# Mutational analysis of an antibody Fv against a Terasakiella polyketide cyclase

The binder covered a surface of the Terasakiella polyketide cyclase where a helix lies beside a set of strands and their connecting loops. No binding was measured, and all structures and outcomes here were computational predictions.

Target sequence: MYVNSKSLTVNVSAEKLFNFLSTPENLPKWAINYCHSIQKDGDVYRIHGPMGESYFHIKADAQSGVIDMYGGSSKDTLHPFPSRVVTLPDGSAHLTMTCVMMEDLSEDDIKKLEQSFAEEFDMLRQQVTA

Starting Fv: VH: QVQLQESGPGLVAPSQSLSITCTVSGFSLTDYDVNWVRQPPGKGLEWLGMIQSGGETDYNSALKSRLSISKDNSKSQVFLKMNSLHTDDTARYYCARQELTSLDYWGQGTTLTVSS VL: DIVLTQSPASLSASVGETVTITCRASGNVYNVLAWYQQKQGKSPQLLVYYANKLADGVPSRFSGSGSGTQYSLKINSLQPDDFGSYYCQHNFRAIFTFGGGTKLEIK

Co-folded model of the target and the binder:
Amino acid sequence: MYVNSKSLTVNVSAEKLFNFLSTPENLPKWAINYCHSIQKDGDVYRIHGPMGESYFHIKADAQSGVIDMYGGSSKDTLHPFPSRVVTLPDGSAHLTMTCVMMEDLSEDDIKKLEQSFAEEFDMLRQQVTA
Amino acid sequence: QVQLQESGPGLVAPSQSLSITCTVSGFSLTDYDVNWVRQPPGKGLEWLGMIQSGGETDYNSALKSRLSISKDNSKSQVFLKMNSLHTDDTARYYCARQELTSLDYWGQGTTLTVSS
Amino acid sequence: DIVLTQSPASLSASVGETVTITCRASGNVYNVLAWYQQKQGKSPQLLVYYANKLADGVPSRFSGSGSGTQYSLKINSLQPDDFGSYYCQHNFRAIFTFGGGTKLEIK
């Protein structure tokens, strides 16, 4: 099992970052190694990306800043990708996001996954500060 | 059967505003994104912007200050508005449905001429 | 922003010939690239999406290929109905950009 938490601080309001992340249609703008396109499919979203077609939805609560993202290859077996946005004392936004993988990952796979997250967080920062 | 059809004013004077309506059938605007593309006479295609199934919009950065896209899901209509028209805005204007990362169905387009 | 450069800008060919049109991106578009055909006086029609997948109803004599920054559309055994303009387009990061087009004319 692989578990890792990642964080991002950006000089925008938490409301702006939260609204951007909690909008499923924004996923291809930043999660470039996961999602290239997204379309609504009933109560969930259908995405297409480097790994093919999968399903996605978000449970978000603006009051707490919680954004629980769910993804998987089947509508019936979606896995959570929990995150939260908070306001820092200087007024900037801080995101935490936890990745859980049930499979044992090789050291090379872990390195590739972490590089992918870093690239995607850089894209996210660029998108919300533009 | 999926169809999109544009309707607009045809001829508009410079400095005025444009309003074009895209009426769709055979699919729901709550399920698909719709994009606007224009083509000046004898030239290539230029993306203008889009409205997502959920209502969010994105615009070509060069034109963003003059563009507004909205929709009415119950009427199956998407609206393009463009302010401060120039003669360079003379073009055929298309709406197109987005499937995945591409535009799979296009309207016939409507011609706008900007002339005094 | 990623710019798409098509070449050649124009091409003359005879029925039955095979032609290749290229699209170069100024940065990686991760195969998020499509090809369109536009016949004179008509709307564009999707031919290829995601670099190499044929849209429904498109004849198998059309094929797309490429990755990274270099992409191609190949048309085998040209038919009279294939003459017109061809455009590449990317939608990487939900930004739409079209190439400048390639006009394919009958020789």

Binder residues are marked HC (heavy chain) or LC (light chain), and unmarked residues belong to the target. Numbering is sequential along each chain rather than by an antibody scheme. Each step was compared with the baseline, the best design up to that point.

## CDR-H2 and the target helix

In step 1, the HC Q52F change seemed to help predicted binding. The glutamine had packed against helical E25 and hydrogen-bonded to its backbone. Phenylalanine gave up the bond but kept the packing, while HC E56 moved against E25 and the HC D31 backbone gained a hydrogen bond to Q39. A broad ring may cover this surface better than a flexible amide. The mutation entered the baseline.

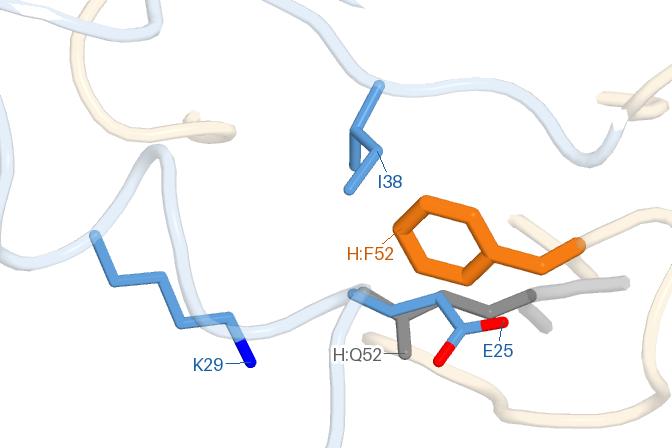
HC Q52F near target E25, K29 and I38, with the old side chain in gray, the new one in orange and target residues in blue. The close-ups each come from a single predicted structure, whose polar contacts are dashed; the text counts only contacts that most of the models share.

## The light chain around H36

In step 2, LC Y50R seemed to diminish predicted affinity. This CDR-L2 tyrosine had hydrogen-bonded to H36 and packed on H48. Arginine retained the H48 contact and formed a salt bridge with E53, but the bond to H36 disappeared, as did one between LC Y30 and E119. An exposed ion pair, which competes with water, was apparently poor compensation. Tyrosine was retained.

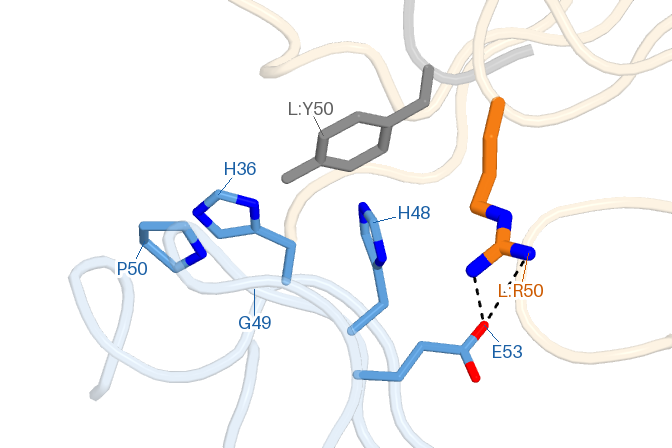
LC Y50R beside target H36, H48 and E53.

Carrying LC Y30F in step 3, the binder formed a weaker modelled interaction than the baseline. Removing the hydroxyl from this CDR-L1 residue eliminated its hydrogen bond to E119, and the remaining ring only grazed H36. The polar tip therefore appeared useful, and the mutation was dropped.

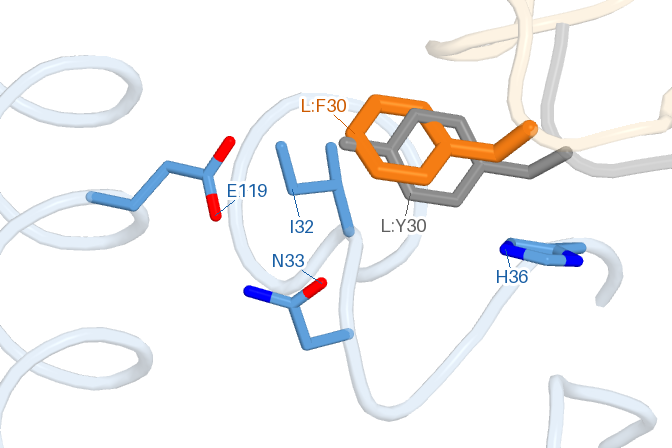
LC Y30F near target I32, H36 and E119.

## The CDR-H2 turn

In step 4, HC S53T and HC G54Y together likely made the binder far looser in the prediction. Both original residues had lain at the edge of contact with K40, and the glycine also with E25. The mutant could not be placed reliably, so its contacts offered no explanation. Added bulk may have crowded the turn, but neither mutation could be blamed individually, and both were discarded.

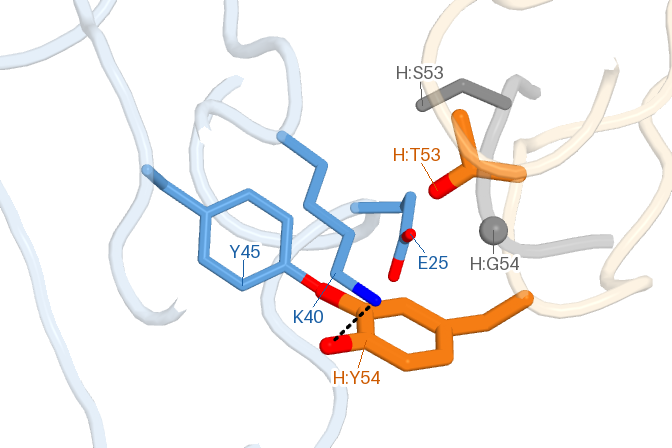
HC S53T and HC G54Y with target E25, K40 and Y45.

## CDR-L3 against I32

In step 5, the LC F92Y change seemed to hurt predicted binding severely. Phenylalanine had packed on the nonpolar loop residue I32, whereas tyrosine lay against H36 instead. The bond from LC Y30 to E119 was lost, along with packing of HC L100 on H48 and LC A94 on K29. The added hydroxyl may have fitted poorly and displaced neighbouring contacts. The baseline stood.

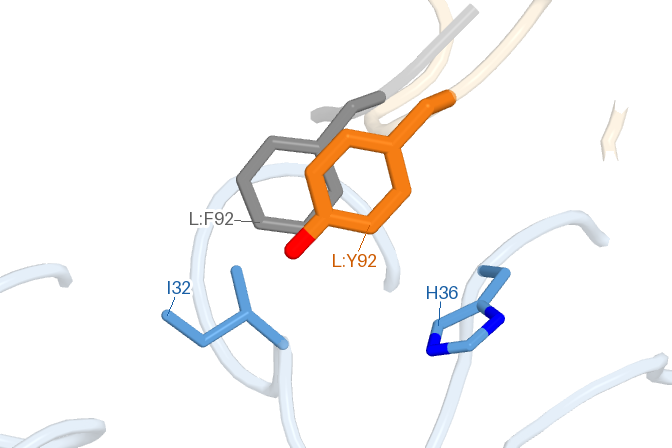
LC F92Y beside target I32 and H36.

In step 6, LC F92W seemed to lower modelled affinity. Tryptophan preserved the I32 contact and also reached H36, yet LC Y30 again lost its bond to E119. Both enlargements of the ring thus disturbed the same neighbour, suggesting limited room. Phenylalanine was kept.

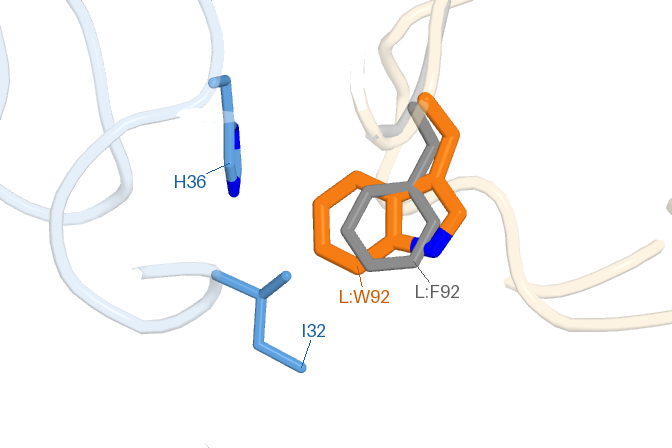
LC F92W beside target I32 and H36.

## The heavy chain along the strand and helix

With HC D33N in step 7, the computed interaction was stronger than that of the baseline. The CDR-H1 aspartate had scarcely reached I38, whereas asparagine hydrogen-bonded to its backbone. An amide can donate a hydrogen bond to a backbone carbonyl, which a charged carboxylate cannot, and this probably suited the strand. Further hydrogen bonds appeared between HC S53 and the K40 backbone, the HC L100 backbone and S37, and LC R93 and the M123 backbone. The mutation was carried forward.

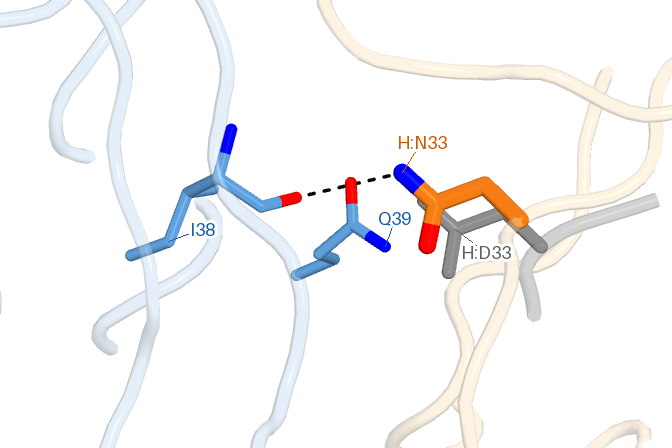
HC D33N beside target I38 and Q39.

In step 8, HC E56L and LC V32A together likely gave a tighter binder in the model. The CDR-H2 glutamate had packed on T23 and E25, placing two negative charges close together. Leucine packed on E25 and N26 without that repulsion. In CDR-L1, valine had rested on H36, while alanine made only marginal contact with H48.

New hydrogen bonds joined the HC G54 backbone to E25 and HC E99 to Q39, although those from HC D31, HC S53 and the HC L100 backbone to Q39, K40 and S37, respectively, were lost. Relief of charge repulsion was a plausible cause of the gain, but neither mutation was tested alone. Both joined the baseline.

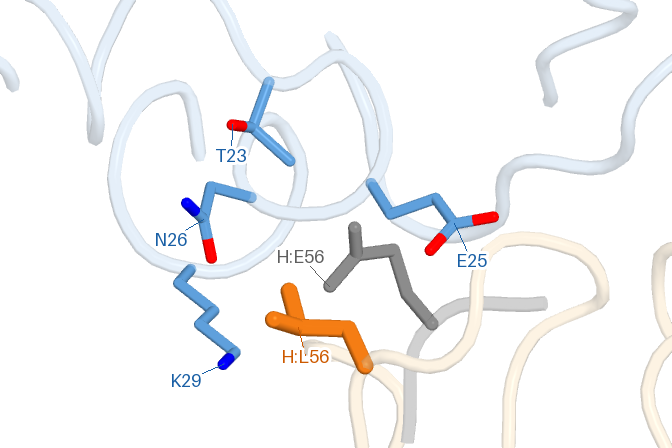
HC E56L near target T23, E25, N26 and K29.

## CDR-L3 and the CDR-H2 turn

In step 9, the LC A94M change seemed to do little to predicted binding. Alanine had only brushed P28 and H36. The longer methionine packed on P28 and S37, and its backbone hydrogen-bonded to that of H36. However, HC G54 and HC L56 both lost their contacts with E25, which may have cancelled the gain. The mutation was not adopted.

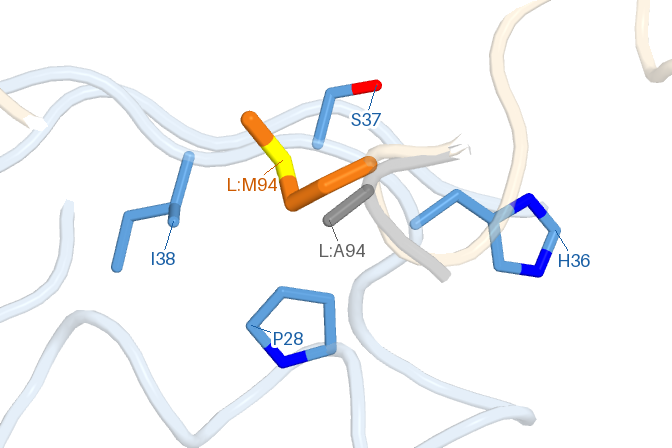
LC A94M among target P28, H36, S37 and I38.

In step 10, HC G54P seemed to leave computed affinity intact. Proline has no backbone NH, and the glycine's backbone hydrogen bond to E25 gave way to packing on the same residue. HC E99 also lost its bond to Q39. The compact ring appeared to be tolerated without benefit, so glycine remained.

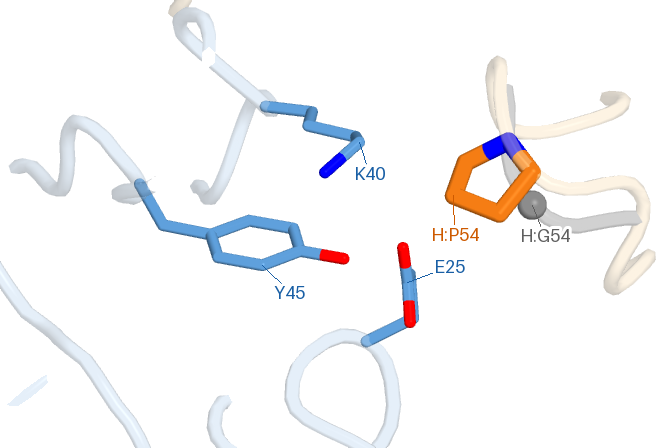
HC G54P near target E25, K40 and Y45.

Carrying LC F92S in step 11, the binder roughly matched the baseline in its predicted interaction. Phenylalanine by then packed on both I32 and H36. Serine touched only H36, while the LC N91 backbone gained a hydrogen bond to S37. Set beside steps 5 and 6, which used an earlier baseline, this suggested that excess size mattered more here than loss of the ring. The baseline was unchanged.

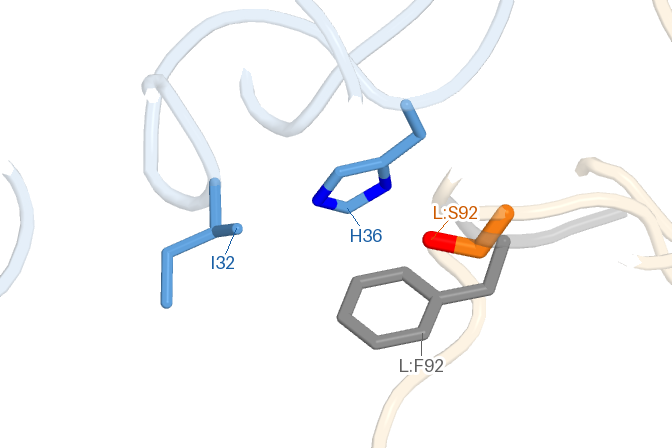
LC F92S beside target I32 and H36.

In step 12, HC S53D likely made the modelled binder looser. Serine had made little contact with E25 or K40, whereas aspartate packed on Q39 and K40 and hydrogen-bonded to the K40 backbone. The pose shifted, however. Despite some new strand contacts, HC E99 lost both its bond to Q39 and its salt bridge with R46, and HC G54 lost its bond to E25. These losses presumably outweighed the gains, and serine was retained.

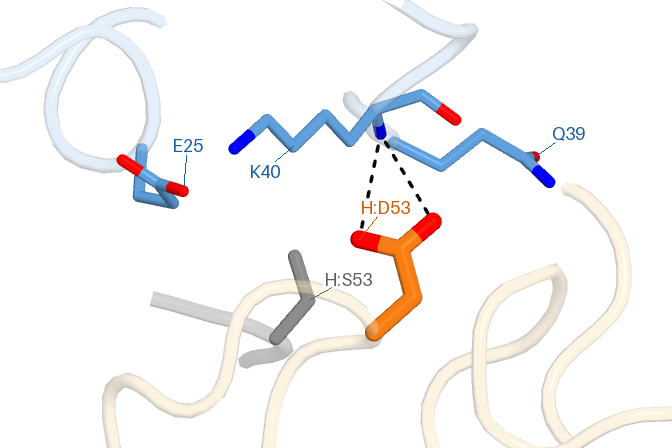
HC S53D near target E25, Q39 and K40.

## The site between E25 and I38

In step 13, the HC F52N change seemed to hurt predicted binding greatly. Phenylalanine had come to span E25 and I38, linking helix and strand, but asparagine reached only E25. The hydrogen bonds from HC N33 to I38 and HC G54 to E25 vanished, and new light-chain bonds to H36 and H48 did not make up the deficit. As in step 1, the ring outperformed an amide, probably by filling this space. The mutation was rejected.

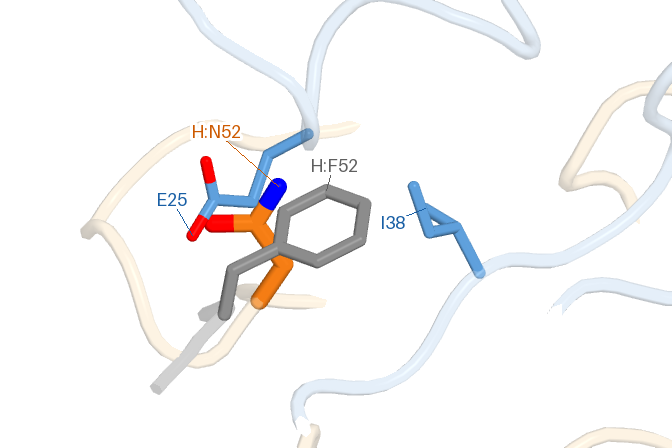
HC F52N with target E25 and I38.

In step 14, HC F52W with HC T101N seemed to reduce predicted affinity. Tryptophan still packed on E25 and I38, but the same HC N33 and HC G54 bonds were lost. In CDR-H3, threonine had packed on H48, while asparagine only skimmed S37. An oversized ring, the lost H48 contact or both could have been responsible. Neither mutation was kept.

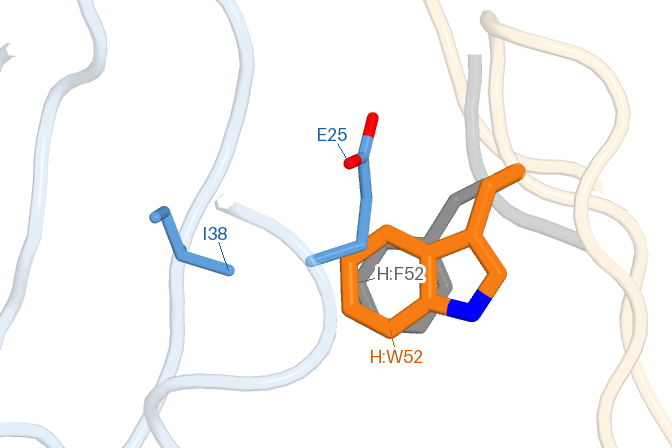
HC F52W with target E25 and I38.

## The resulting interface

The best design was that of step 8, carrying HC D33N, HC Q52F, HC E56L and LC V32A. It was predicted to bind far better than the starting Fv, with a confidently modelled interface.

Best design: VH: QVQLQESGPGLVAPSQSLSITCTVSGFSLTDYNVNWVRQPPGKGLEWLGMIFSGGLTDYNSALKSRLSISKDNSKSQVFLKMNSLHTDDTARYYCARQELTSLDYWGQGTTLTVSS VL: DIVLTQSPASLSASVGETVTITCRASGNVYNALAWYQQKQGKSPQLLVYYANKLADGVPSRFSGSGSGTQYSLKINSLQPDDFGSYYCQHNFRAIFTFGGGTKLEIK

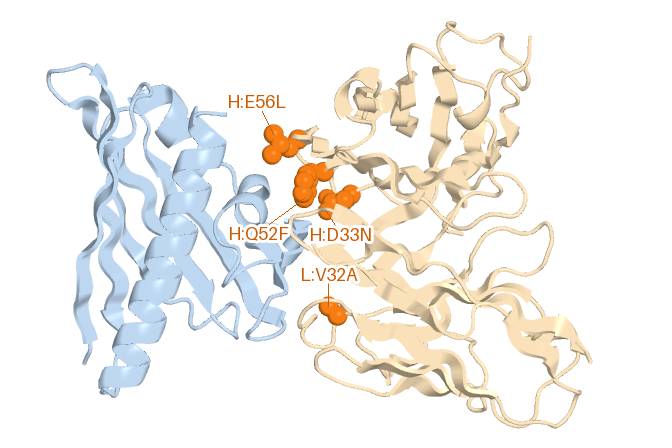
The whole final complex, with the target in pale blue, the binder in pale orange and side chains that differ from the start as orange spheres.

Along the helix, the predictions favored phenylalanine at HC 52, spanning E25 and I38, and an uncharged residue such as leucine at HC 56, though the latter was tested only in combination. On the strand, they favored asparagine at HC 33, bonded to the I38 backbone. Several unmutated positions also carried the interface: HC L100 packed broadly across the strands, HC E99 and HC D58 formed salt bridges with R46 and K29, and LC R93 bonded to the K29 backbone.

In the light chain, tyrosine was preferred at LC 30, which ultimately packed on H36 and P50 rather than bonding to E119, and at LC 50, against H48 and E53. The models argued against amides at HC 52, aspartate at HC 53, combined bulk at HC 53 and 54, arginine at LC 50 and rings larger than phenylalanine at LC 92. A new local contact tended not to help when it came at the cost of established ones elsewhere.